User: The target is a DUF2218 domain-containing protein from Micromonosporaceae: MGEWRWLGYPYHMMITEGSAPTERAGRYLKQVLSHFSHKIDVELAEDRGTAVFGAGRAELTATPEALVVRIEAADAEQAANVERVIVSHAERFGEKDGLRFGQFTPVAAA

My starting design is a 65-residue minibinder: MSAEELANMLASLITILYIELDPEMIERFREMLRRASTEEEYEEAYRMMWEEFERRLRELDEEEQ

Computed backbone of the complex, before any changes:
């Protein structure tokens, strides 16, 4: 992935992705999204879901070996802000299992 | 960041942090942003907003007790 100007396509979109290794990704996905659903719009399915914040959007995916988070926001700062909110909740919920996210990186839109 | 860029980012940040901040704190932060005009004032608001968010996050563990 090369350097990318924020004003590309779609207009004002930054996409980043990070993951946390775990055998319990589905549990943490449901726990995080259920918590958010009291305040924001959430879609929740068996192994994936979405959360819509005012200034960004997150898609969570549970694989057998990781909880994957993909963030879409207007710019890098808002992507980092959504990231901080999601990561801090998930790592707190998964603290006893040592749940930890790696670094988020920009993702190219296909 | 310029003061204008900070102001825009912070207004958007409130819409993200609202998941943990109560309405009274949201309104207090919106008032801070309305009165602020310098980078220094916006940077202080940024710190206070995240400090309150993290305080609320810590309280989740206590409430689940």
């Amino acid at each position: 992935m090369g350097e990318w100007r924020w004003l590309g396509y779609p207009y004002h979109m930054m996409i980043t992705e990070g993951s946390a290794p775990t055998e319990r990704a589905g549990r943490y996905l449901k726990q995080v999204l259920s918590h958010f659903s009291h305040k924001i719009d959430v879609e929740l399915a068996e192994d994936r879901g979405t959360a819509v914040f005012g200034a960004g959007r997150a898609e969570l995916t549970a694989t057998p070996e990781a909880l994957v988070v993909r963030i879409e926001a207007a710019d890098a700062e808002q992507a980092a802000n959504v990231e901080r909110v999601i990561v801090s909740h998930a790592e707190r919920f998964g603290e006893k299992d040592g749940l930890r996210f790696g670094q988020f990186t920009p993702v190219a839109a296909a | 960041m310029s003061a204008e860029e900070l102001a825009n980012m912070l207004a958007s940040l409130i819409t993200i942090l609202y998941i943990e901040l109560d309405p009274e704190m949201i309104e207090r932060f919106r008032e801070m942003l309305r009165r602020a005009s310098t980078e220094e004032e916006y940077e202080e608001a940024y710190r206070m907003m995240w400090e309150e968010f993290e305080r609320r996050l810590r309280e989740l563990d206590e409430e689940e007790q």

How does it sit?

Expert: The binder's first helix sets I16 and I19 against a hydrophobic target patch of F36, I40, F53, A55, V82 and V85. Its third helix lays W50, F53 and L57 along the target helix running through N81, V85, H89 and R92. All structures and outcomes here are computed, with no experiment behind them. Each step is compared with the parent sequence, the best design so far.

User: Binder loop residue L60 rests against target H35. Does L to H at position 60 help or hurt?

Expert: It hurts predicted binding badly. No reliable pose emerges, perhaps because this site favors a nonpolar side chain over a polar ring.

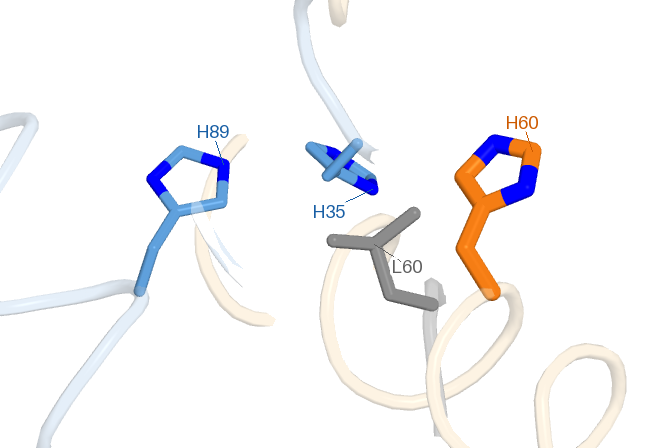
L to H at position 60 near target H35 and H89, with the old side chain gray, the new one orange and target residues blue. These views use one predicted model apiece and draw its polar contacts as dashes; only those that persist from model to model count as bonds in the text.

User: R58, in the binder's third helix, grazes target R92. Would ordering R to K at position 58 give me a better binder?

Expert: No, a worse one is predicted. Lysine keeps the charge and the glancing contact, so the contacts don't explain the loss.

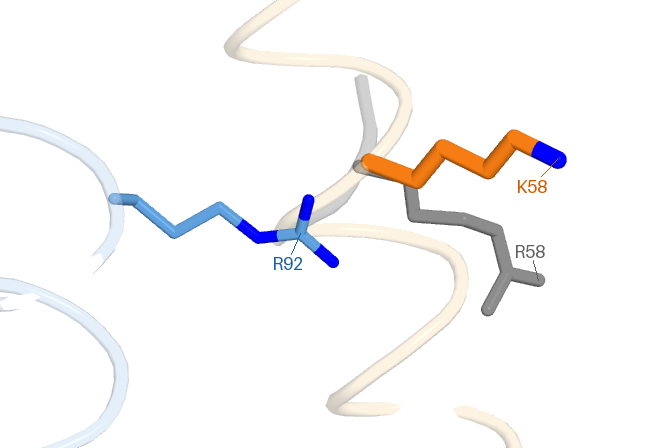
R to K at position 58, with target R92.

User: Binder M9 hydrogen-bonds through its backbone to target Q78. With M to F at position 9, does the design bind less well?

Expert: Yes, far less well in the model. F9 lies against target E77 and N81, the hydrogen bond is gone, and binder W50 loses N81. The rigid ring may crowd this end of the interface.

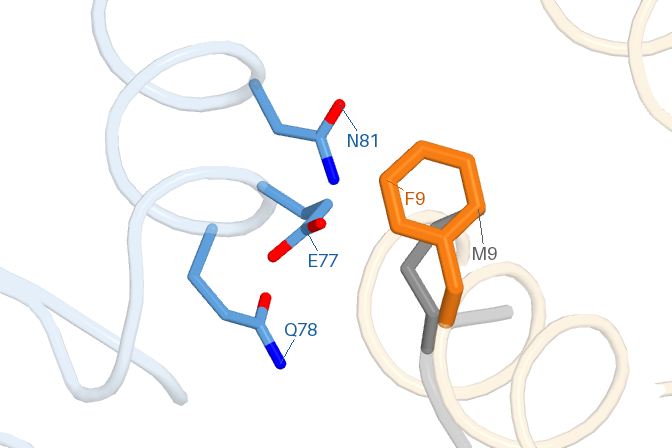
M to F at position 9, with target E77, Q78 and N81.

User: Binder I16 nestles among target F53, A55, N81, V82 and V85. Is I to M at position 16 a downgrade?

Expert: Yes, a large predicted downgrade. Methionine misses A55 and V85, while binder Y18 loses target I40 and binder D61 loses its salt bridge to target R92. Isoleucine's branched shape probably fits the pocket better.

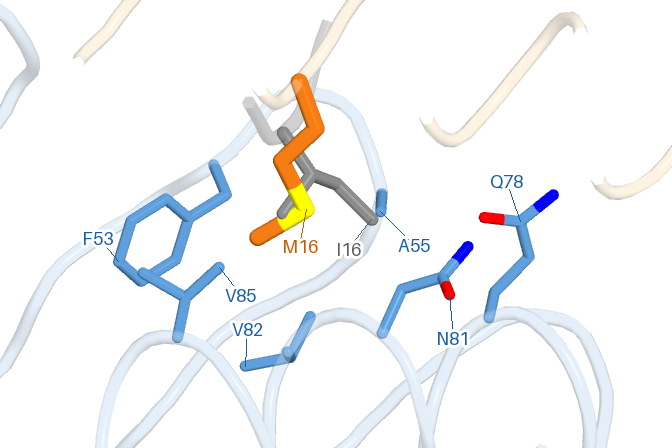
I to M at position 16, with target F53, A55, N81, V82 and V85.

User: Binder W50 covers target N81, R84 and V85. Does W to F at position 50 help or hurt?

Expert: It hurts greatly in the prediction, leaving the binder's placement uncertain. The smaller ring likely cannot span the same stretch of helix.

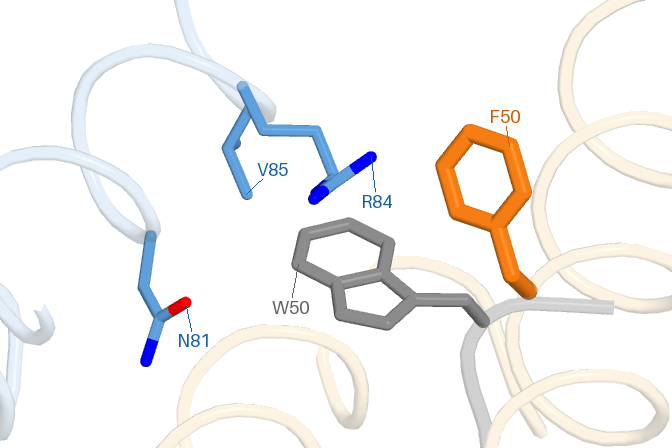
W to F at position 50, with target N81, R84 and V85.

User: The binder's F53 presses on target V85 and H89. Would F to S at position 53 give me a better binder?

Expert: No, expect a much worse one. It finds no dependable pose, plausibly because small, polar serine leaves a gap where the ring sat.

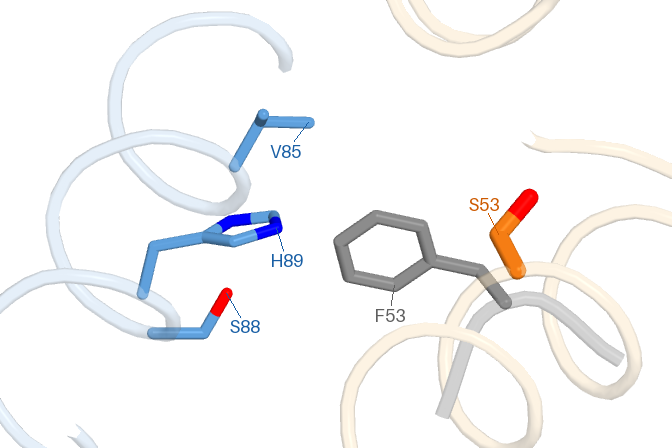
F to S at position 53, overlaid on the parent's pose, with target V85, S88 and H89.

User: Binder loop residue D61 forms a salt bridge with target R92, close to the target's negative E95. Does D to G at position 61 weaken binding?

Expert: No, it is predicted to bind about as well, so D61 stays. Glycine only brushes R92, while binder L60 gains target F93. That contact and relief from charge repulsion may offset the lost bridge.

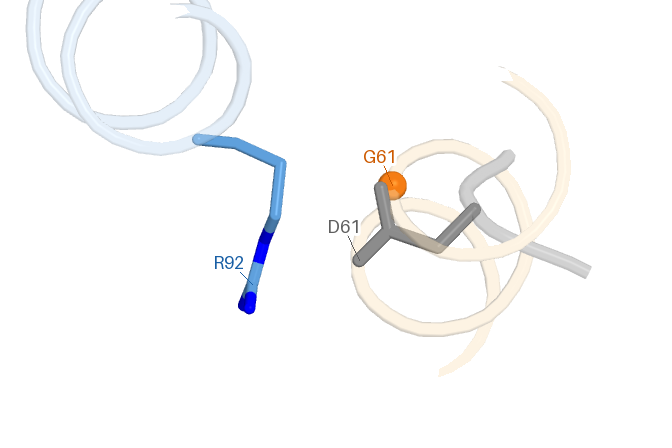
D to G at position 61, with target R92.

User: Back to binder I16, in its pocket by target F53, V82 and V85. Should I consider I to D at position 16 a downgrade?

Expert: Yes, a severe one by prediction, with no convincing pose. Burying a charge is costly, and together with methionine this suggests the pocket needs both hydrophobicity and a particular shape.

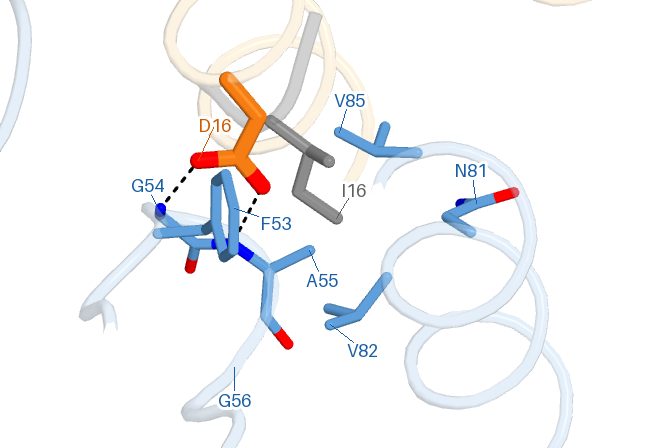
I to D at position 16, with target F53, A55, V82 and V85.

User: Binder L13 leans on target N81. Does L to H at position 13 help or hurt?

Expert: It sharply hurts modelled binding, and no trustworthy pose results. A polar ring may be a poor substitute for leucine's nonpolar packing.

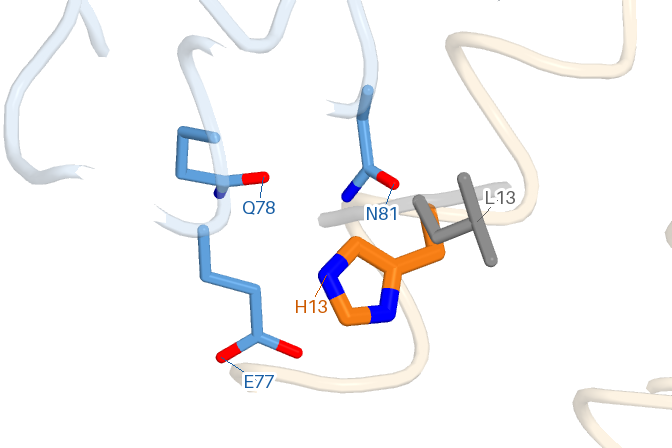
L to H at position 13, with target E77, Q78 and N81.

User: At that same contact with target N81, would ordering L to N at position 13 give me a better binder?

Expert: No, a far worse one is expected. N13 hydrogen-bonds to N81, but the binder shifts and its Y18 loses target I40. Both swaps suggest that leucine's packing matters more here than polar bonding.

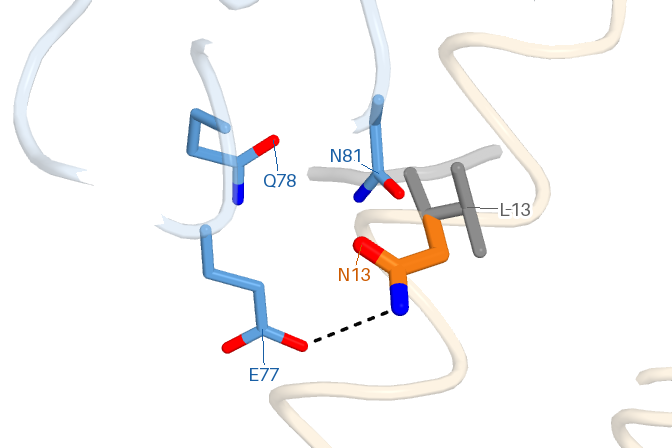
L to N at position 13, with target E77, Q78 and N81.

User: Binder L17 only skims target V85. With L to F at position 17, does the design bind less well?

Expert: Yes, much less well as computed, with no well-defined pose. So light a contact hardly explains that, though the larger ring might disturb the binder's own packing.

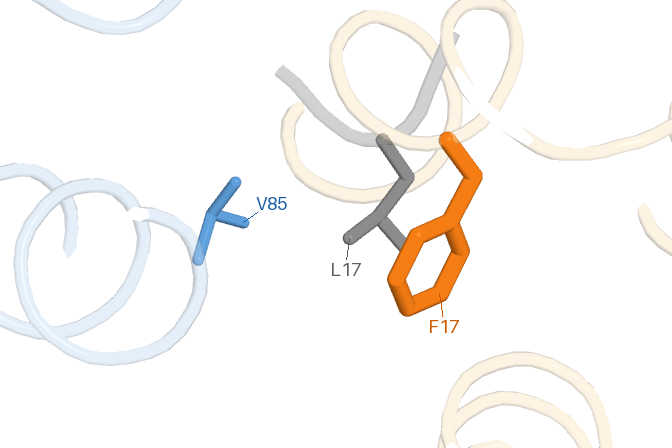
L to F at position 17, with target V85.

User: E43, in the binder's third helix, has no lasting target contact. Is E to R at position 43 a downgrade?

Expert: No, a predicted upgrade, and R43 joins the parent sequence. It makes no consistent contact either, and binder I19 loses target F53, so the contacts don't explain the gain. The charge reversal may act indirectly.

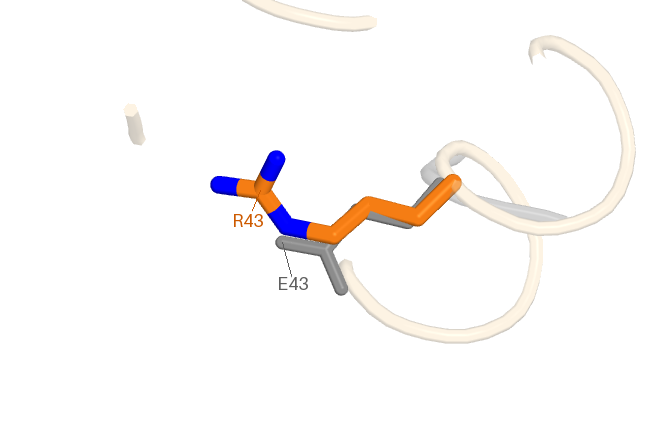
E to R at position 43, with no target residue close enough to draw.

User: Binder E20 hydrogen-bonds to target H35 and H89 and lies against H89. Does E to I at position 20 help or hurt?

Expert: It hurts predicted binding heavily. The pose becomes unreliable, probably because isoleucine's side chain cannot hydrogen-bond to the histidines.

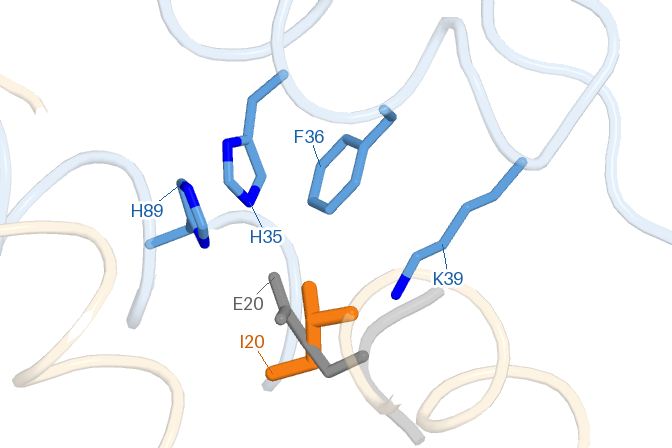
E to I at position 20, with target H35, F36, K39 and H89.

User: Binder I19 now touches target F36, K39 and I40. Would I to S at position 19 give me a better binder?

Expert: No, a worse one in the model. Serine keeps only K39. Binder M9 gains target E77, but binder I16 loses target V85, and binder Y18 loses its packing and backbone hydrogen bond with K39. Removing hydrophobic bulk seems to loosen the neighbors too.

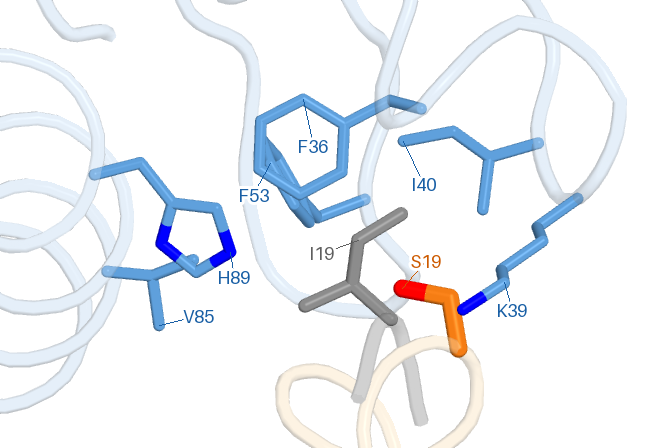
I to S at position 19, with target F36, K39, I40 and F53.

User: Binder E54 forms a salt bridge with target R84. Does E to D at position 54 weaken binding?

Expert: No, predicted binding is about equal, so E54 stays. The bridge survives, and binder S12 picks up target Q78. The shorter acid apparently reaches well enough.

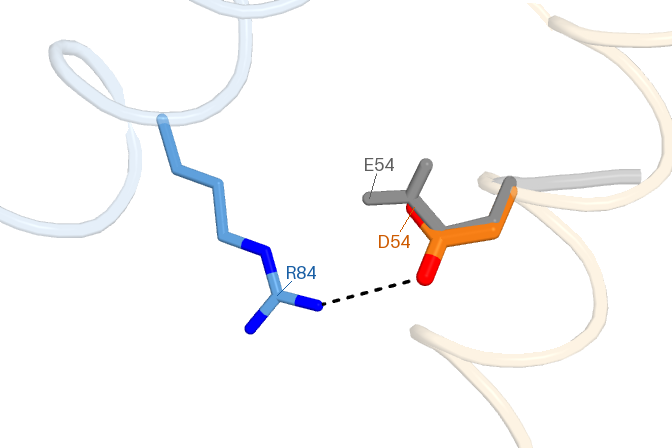
E to D at position 54, with target R84.

User: Returning to binder I19, against target F36, K39 and I40, is I to V at position 19 a downgrade?

Expert: No, a computed upgrade, and V19 enters the parent sequence. Valine keeps F36 and I40 and trades K39 for target F53, while binder S12 gains target Q78. A smaller side chain that stays branched and nonpolar may seat the helix better.

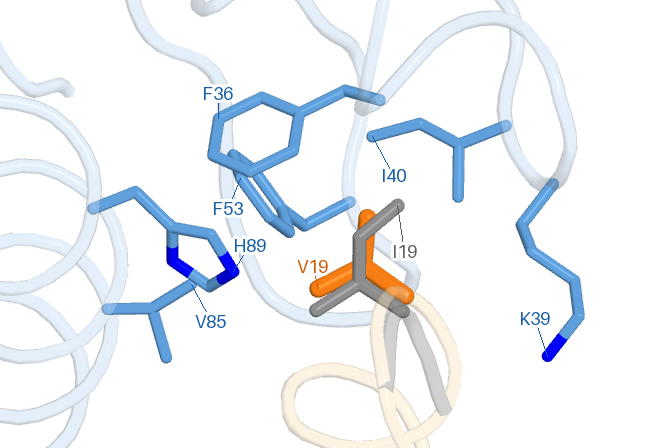
I to V at position 19, with target F36, K39, I40 and F53.

User: Binder E20 still hydrogen-bonds to target H35 and H89. Does E to Q at position 20 help or hurt?

Expert: It hurts in the prediction, so E20 stays. Glutamine makes the same contacts, which leaves the loss unexplained, though the histidines may prefer a negatively charged partner.

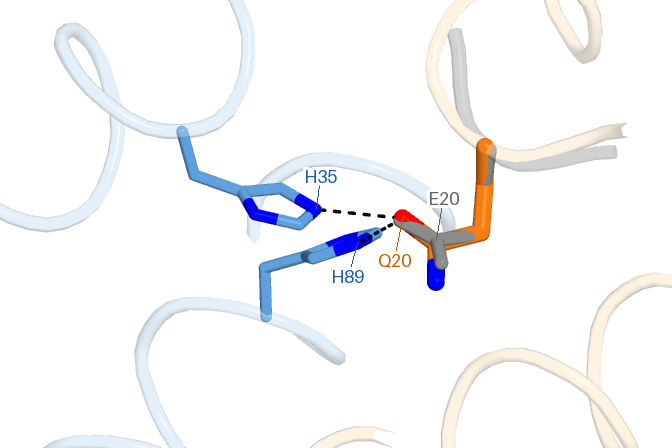
E to Q at position 20, with target H35 and H89.

User: Which design comes out best, and what does this target want?

Expert: The best carries E to R at position 43 and I to V at position 19. It has a confidently modelled interface and is predicted to bind far better than the start: MSAEELANMLASLITILYVELDPEMIERFREMLRRASTEEEYREAYRMMWEEFERRLRELDEEEQ

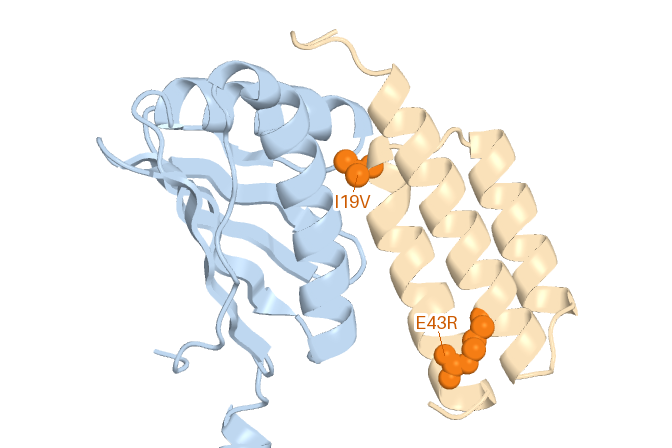
The final complex, with the target pale blue, the binder pale orange and the changed side chains, R43 and V19, as orange spheres.

The predictions favor branched, nonpolar side chains on the binder's first helix: L13 against target N81, I16 among target F53, V82 and V85, and V19 against target F36, I40 and F53. Beside them, they favor glutamate at binder position 20 to pair with target H35 and H89.

Further along the binder, they favor the large aromatics W50 and F53 around target V85, and L60 by target H35. Binder L57 also lines the interface but is untested. Either acid at position 54 suits target R84, and position 61 can do without its salt bridge. Arginine is preferred at binder positions 43 and 58 for unclear reasons.

The predictions argue against polar replacements at the hydrophobic contacts and against phenylalanine at binder positions 9 and 17. Even mild-looking swaps, such as methionine at 16 or phenylalanine at 50, are expected to cost a great deal.